# Shaping a nanobody against a SpoIIAA-like protein

The surface this nanobody covers lies where a helix of the target ends and turns into a loop. Beside it are an acidic loop, a pair of strands bearing arginines, and the C-terminal tail. The target is a SpoIIAA-like protein from Planctomycetia, possibly a single domain of it.

Target sequence: MADEIDVTIDEDLVEVHATGKLTRQMYEDHMPRLNEVIDKYGSLRILFFMKDFQGWSADGLWEDIKFESKHGGDISRLAIVGELRWHAGMAEVCNMFTSATVKYFDPGDLEVAREWIAADPK

Starting nanobody: QVQLVESGGGLVQAEGSLRLSCLVSGDIFSRAAKGWYRQAPGKQREFVARIDVKGLLEYADSVRGRFTISKDNSKKTLYLQMGSLQPEDTAVYYCRLKRGGTYWGQGTQVTVSS

Predicted structure:
Amino acid sequence: MADEIDVTIDEDLVEVHATGKLTRQMYEDHMPRLNEVIDKYGSLRILFFMKDFQGWSADGLWEDIKFESKHGGDISRLAIVGELRWHAGMAEVCNMFTSATVKYFDPGDLEVAREWIAADPK
Amino acid sequence: QVQLVESGGGLVQAEGSLRLSCLVSGDIFSRAAKGWYRQAPGKQREFVARIDVKGLLEYADSVRGRFTISKDNSKKTLYLQMGSLQPEDTAVYYCRLKRGGTYWGQGTQVTVSS
């Protein structure tokens, strides 16, 4: 199965479905659209659904994300949906989202995750 | 807690003017997309005007040229100056903030008589 990513955007709500390895090319291809959303709405709500997580590319992707994160607090909520390895992988990088509310969901709980990410703040 | 309080609605004759205000409690005001929506009886809530986070203004086609959205950050207040009002502008007008989800006010009634 090839590495894949699909990104859907509804106002400030971003739903990502990915399979396999997360690559620098995927990051570079999609960041301009996400930056436009941040410019308009000030922050993002992200649901990230990962299937068959195979790790990060070895080309320094997440070091660049940490260095290029100029909008600390630009993610307000993050739903991390997938298998345990995906949860563990994201736990290693969650310090990049210090102001975000982060919640982890099993693969079968995608609809519960969608309800949580869509709920309005109190 | 974030609260949005609209005011300035009322009854006005066609071709008249009203200014709506939305007072926001909290620091979120300057960091959120700010807008006005309206809902006429029996219809879905519809977009009227917005100031996005970068300050860009947007208007629904039905109100462009007649309505002006503005803000005062020091007073945490969003405004809608409504001119050349017509009976079809009759609706409950809602203030909306959007950052990390959506915050709505309770609404203020605007009624335009013929």

All structures and changes in binding here come from prediction, not experiment. Residues are numbered sequentially along each chain, not by an antibody scheme. Each round makes one substitution in the baseline, the best design so far.

## Binder charges facing the target's acidic residues

Round 1 makes R96W in CDR3, and predicted affinity decreases sharply. The binder's Arg96 forms a salt bridge with the target's Glu11, whereas the tryptophan variant has no reliable placement on the target. Losing the charge and adding a bulky ring could both contribute.

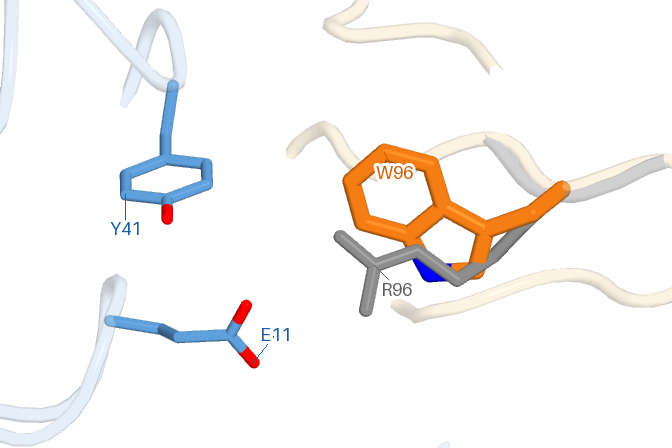
R96W overlaid on the earlier pose near Glu11 and Tyr41, with the old side chain gray, the new one orange and target residues blue. The close-ups each come from a single predicted structure, whose polar contacts are dashed; the text goes by what most predictions agree on, which may be fewer bonds.

In round 2, K98Q, also in CDR3, is predicted to be very harmful. Lys98 lies against the target's Glu11, Asp12 and Tyr41 and pairs with both acids, although the like charge of Arg45 is close. Glutamine cannot form salt bridges, but the variant's binding mode is too uncertain to show whether that is the cause.

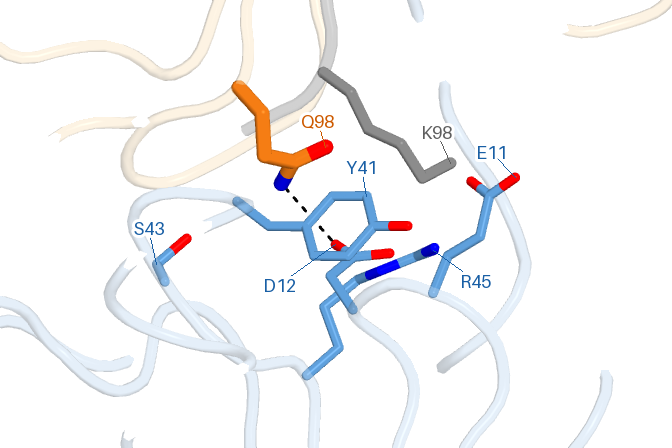
K98Q with the target's Glu11, Asp12, Tyr41 and Arg45.

Round 3 tries K54L in CDR2, which is computed to be strongly unfavorable. Lys54 rests on the target's Asp39 and forms a salt bridge with it. With leucine, no dependable complex emerges, perhaps because a purely hydrophobic group is a poor neighbor for a carboxylate.

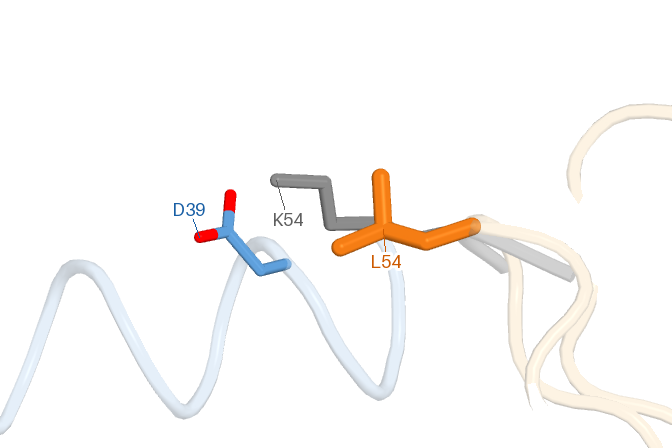
K54L overlaid on the earlier pose beside the target's Asp39.

## The CDR3 tip and the base of CDR2

G100Y, in round 4, is expected to hurt badly. The backbone of the binder's Gly100 hydrogen-bonds to the target's Ser43 and Arg77. The tyrosine variant cannot be positioned with confidence, and a large ring may be hard to fit where the loop comes so close.

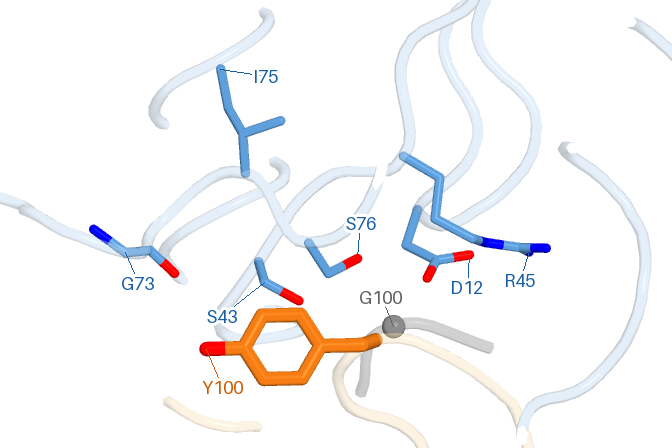
G100Y overlaid on the earlier pose among the target's Asp12, Ser43, Arg45 and Ser76.

With R50Y in round 5, predicted affinity falls steeply. The binder's Arg50, at the base of CDR2, sits near the target's Lys40, so removing its charge might seem useful. Yet the model finds no convincing arrangement with tyrosine, a result the original contact does not explain.

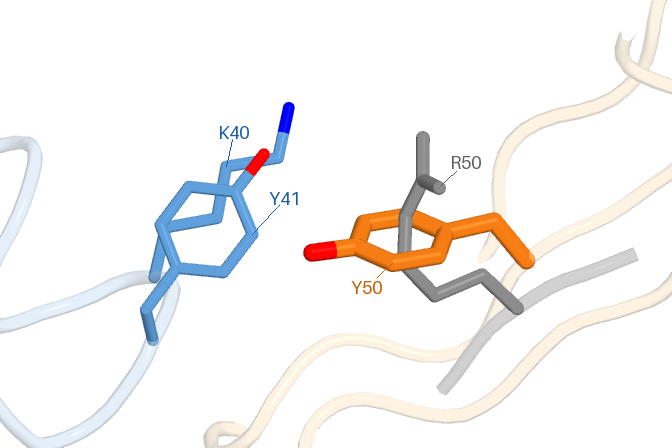
R50Y with the target's Lys40 and Tyr41.

Round 6 introduces R99Y, which is predicted to be highly damaging. The binder's Arg99 lies over the target's Gly42 and hydrogen-bonds to its backbone. The variant's placement is unresolved; a rigid ring may be unable to follow this turn as a flexible arginine does.

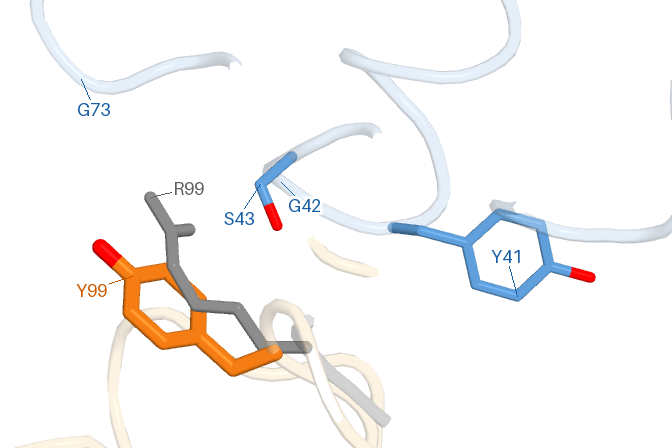
R99Y overlaid on the earlier pose near the target's Tyr41, Gly42 and Ser43.

R50S, in round 7, is predicted to be harmless. Serine removes the like charge near the target's Lys40 and makes no lasting contact of its own. Since arginine is dispensable in this baseline, the trouble in round 5 probably comes from tyrosine's bulk or shape.

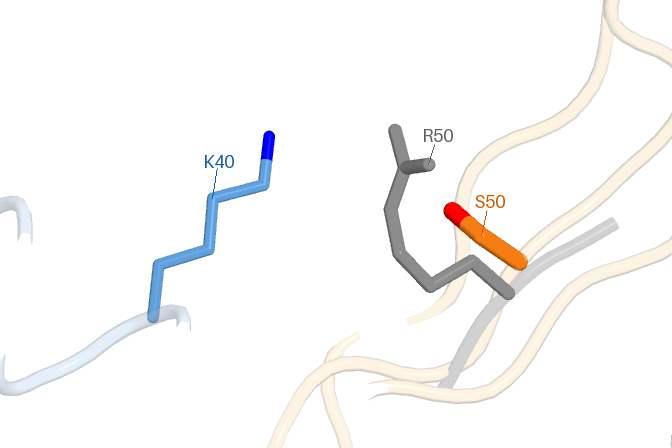
R50S with the target's Lys40.

Round 8 tests G100I, computed to be very unfavorable. Glycine's backbone bonds to the target's Ser43 and Arg77 give way to a complex too uncertain to read. Isoleucine branches next to the backbone and has no polar group, which may suit neither the loop's shape nor its surroundings.

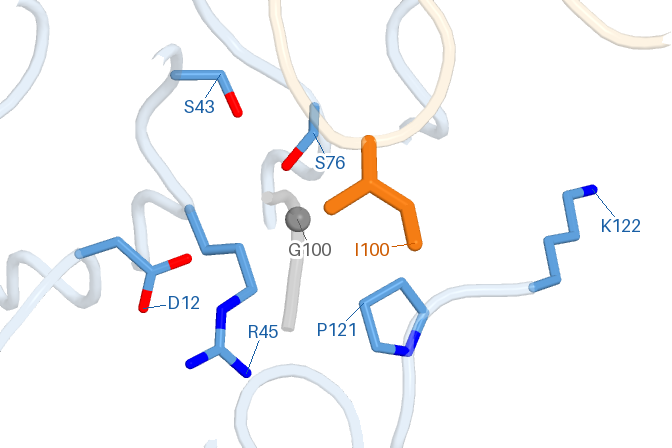
G100I among the target's Asp12, Ser43, Arg45 and Ser76.

In round 9, G101K causes a large decrease in predicted affinity. The binder's Gly101 hydrogen-bonds through its backbone to the target's Asp12, while the lysine variant has no trustworthy bound position. Lysine may crowd the loop or be repelled by the target's nearby Arg45 and Arg77.

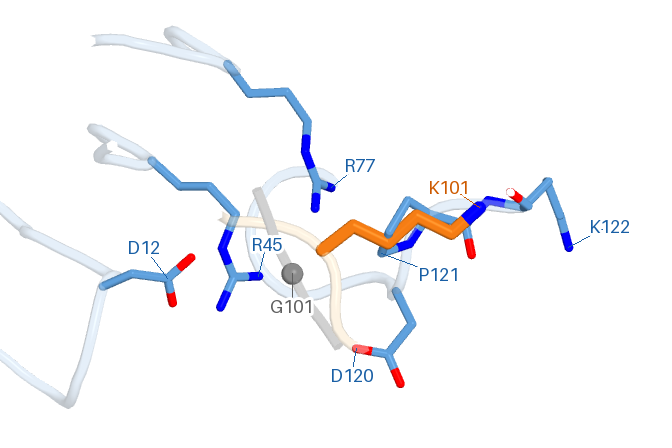
G101K overlaid on the earlier pose near the target's Asp12, Arg45, Arg77 and Asp120.

## The helix end and the neighboring loops

Round 10 makes D52Y in CDR2, and predicted affinity increases. Asp52 touches only the target's Lys40, whereas tyrosine lies against both Lys40 and Tyr41. The ring plausibly covers the hydrocarbon part of the lysine and the adjacent aromatic surface better than a short acid can.

Other contacts shift too. The binder's Arg50 trades its proximity to Lys40 for a salt bridge with Glu11, its Glu58 loses a salt bridge to Lys40, and its Val53 comes off Gly42. The gain may reflect this whole adjustment. D52Y joins the baseline.

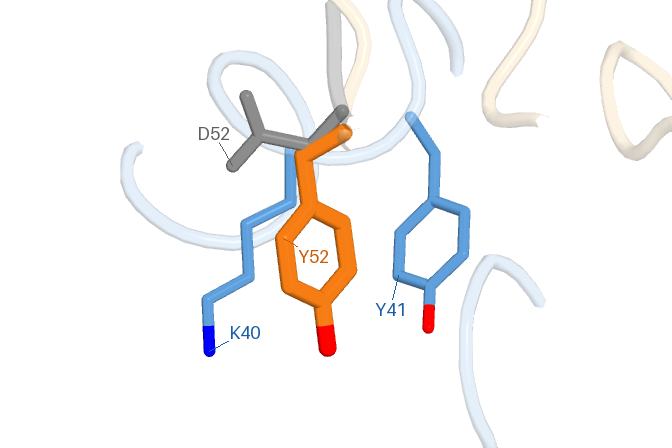
D52Y with the target's Lys40 and Tyr41.

K98T, in round 11, is computed to be neutral and is not kept. Threonine still touches the target's Asp12 and Tyr41, giving up both the salt bridge to Glu11 and the repulsion from Arg45. These effects may cancel. A charge is evidently not essential here, but both the baseline and the replacement differ from round 2, so the contrast with glutamine has no single explanation.

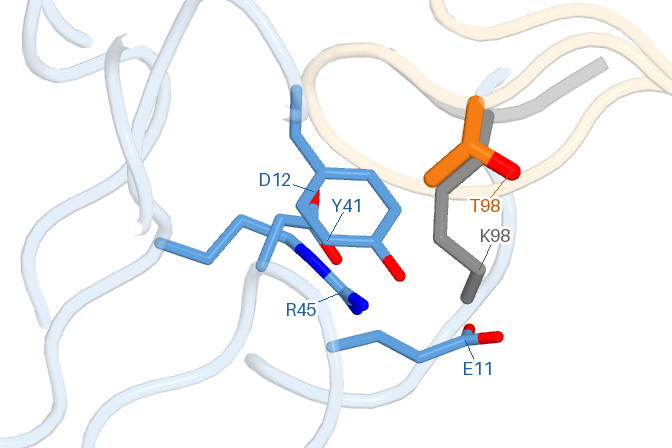
K98T with the target's Glu11, Asp12, Tyr41 and Arg45.

Round 12 repeats K54L on the Tyr52 baseline, where it is expected to hurt, though less severely than before. This time the complex is interpretable: leucine still touches the target's Asp39, but the salt bridge is gone and no polar interaction replaces it.

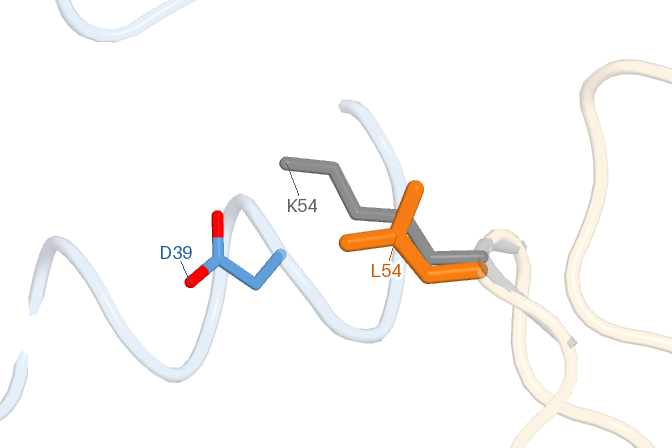
K54L beside the target's Asp39.

G100Y returns in round 13, and predicted affinity decreases. Tyrosine keeps the backbone hydrogen bond to the target's Arg77, loses the one to Ser43, and leans on Ser43 and Ser76. Laying a ring across these small polar residues apparently does not repay the disturbance.

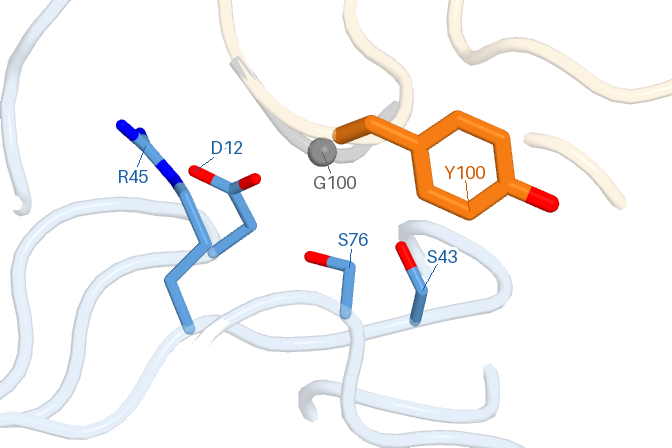
G100Y with the target's Asp12, Ser43, Arg45 and Ser76.

In round 14, K54N is predicted to be helpful. Like leucine, asparagine gives up the salt bridge while staying against the target's Asp39, but now the backbones of the two residues share a hydrogen bond. Asparagine is polar and readily adopts turn conformations, which may let CDR2 meet the helix end more closely. The baseline now carries D52Y and K54N.

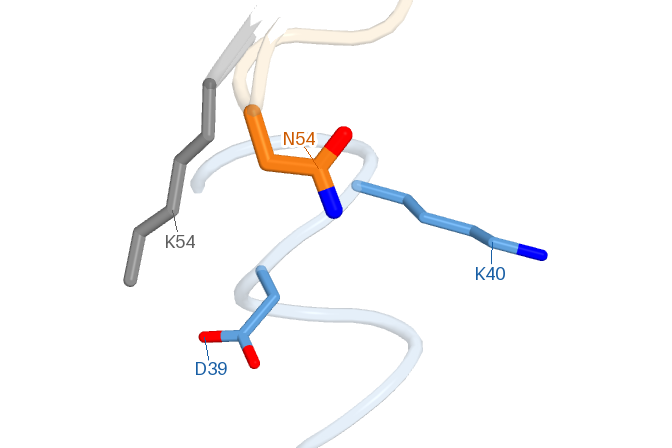
K54N with the target's Asp39 and Lys40.

Round 15 tries Y52K, which is computed to be strongly unfavorable. The tyrosine that covers the target's Lys40 and Tyr41 is removed, and no credible docking remains. Lysine lacks the flat ring and would bring a positive charge next to Lys40; either could matter.

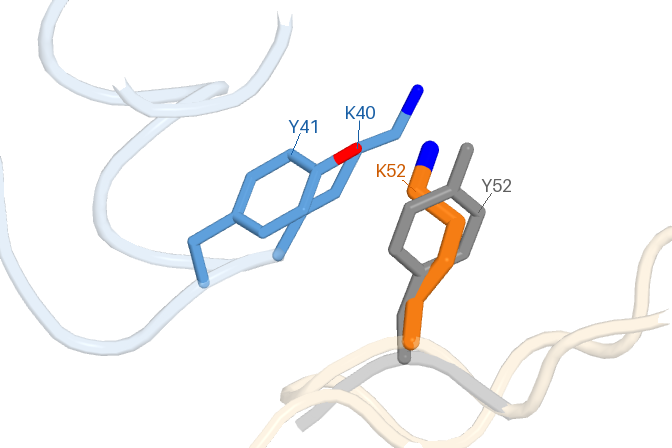
Y52K overlaid on the earlier pose near the target's Lys40 and Tyr41.

## CDR3 and the edges of the interface

With G100N in round 16, predicted affinity increases. In this baseline, Gly100 offers only a backbone hydrogen bond to the target's Arg77. Asparagine keeps it, adds a backbone bond to Asp12, and uses its side chain to touch Ser76 and hydrogen-bond with Ser76 and Arg77. Nearby, the binder's Gly101 regains its backbone bond to Asp12, while Lys98 loses a salt bridge to that residue.

So this position does have room for a side chain. A compact amide seems to match the polar surroundings in a way that tyrosine and isoleucine do not. G100N is carried forward.

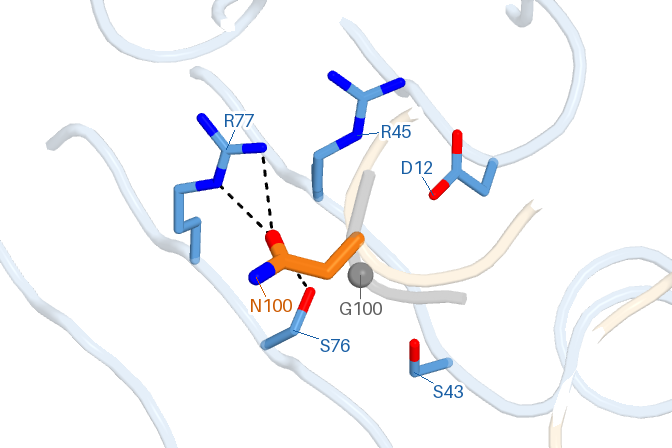
G100N with the target's Asp12, Ser43, Ser76 and Arg77.

R31K in CDR1, the substitution of round 17, leaves predicted affinity about the same and is not adopted. Arginine and lysine both only graze the target's Tyr41, so exchanging one positive side chain for another changes little.

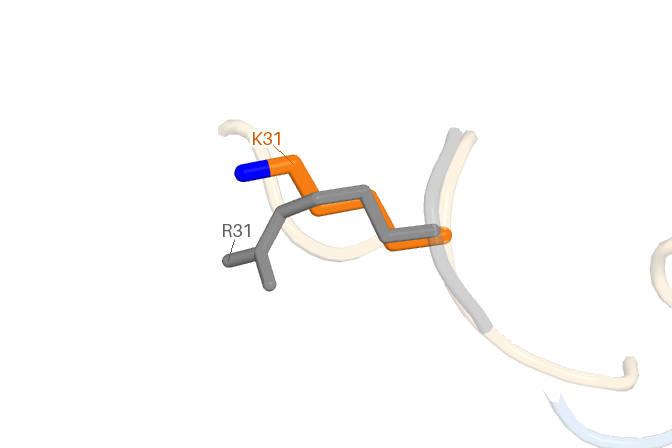
R31K, with no target residue close enough to be drawn.

Round 18 makes Y103N, which is predicted to be very harmful. The binder's Tyr103 rests on Pro121 in the target's tail, and with asparagine the complex becomes uncertain. Aromatic rings stack well on proline, and a small amide probably cannot replace that surface, though the tyrosine may also support CDR3 itself.

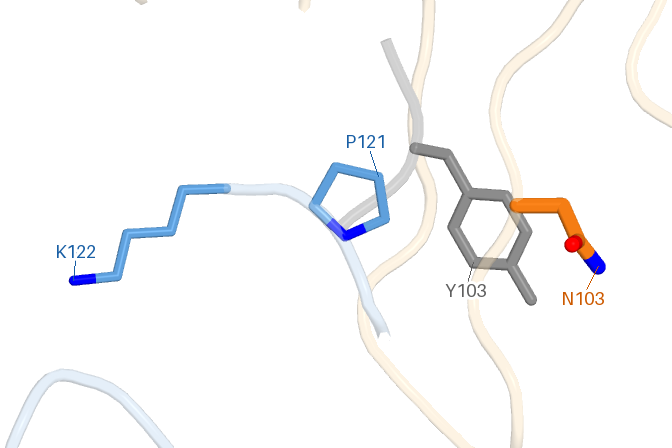
Y103N with the target's Pro121 and Lys122.

## What this target wants

The best design combines D52Y, K54N and G100N. Its predicted binding is far better than that of the starting nanobody, and its interface is modelled with confidence.

Final nanobody: QVQLVESGGGLVQAEGSLRLSCLVSGDIFSRAAKGWYRQAPGKQREFVARIYVNGLLEYADSVRGRFTISKDNSKKTLYLQMGSLQPEDTAVYYCRLKRNGTYWGQGTQVTVSS

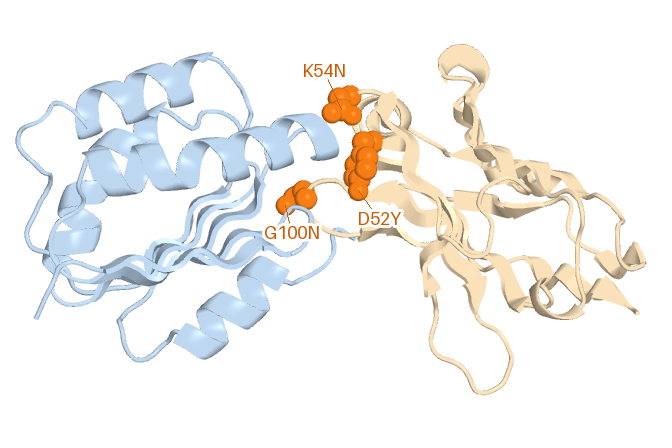
The whole final complex, with the target pale blue, the binder pale orange and side chains that differ from the start as orange spheres.

At the target's helix end, the predictions favor an aromatic residue at binder position 52, covering Lys40 and Tyr41. They favor asparagine at 54, whose backbone pairs with Asp39 just as that of Val53 pairs with Lys40.

In CDR3, they favor a compact polar side chain at 100 for the target's Ser76 and Arg77, with glycine kept at 101 beside Asp12. Arg96 is best left facing the target's Glu11, Arg99 over Gly42, and Tyr103 on Pro121, although each is tested with only one alternative.

Some charges look negotiable: serine at binder position 50 and threonine at 98 are each tolerated in the baseline where they are tried, as is lysine for arginine at 31. The predictions argue against aromatic rings at 50, 96, 99 and 100, hydrophobic leucine at 54 or isoleucine at 100, lysine at 52 or 101, glutamine at 98 and asparagine at 103. Overall, they favor rings where the target offers a ring or hydrocarbon surface, and close hydrogen bonding along its polar edges.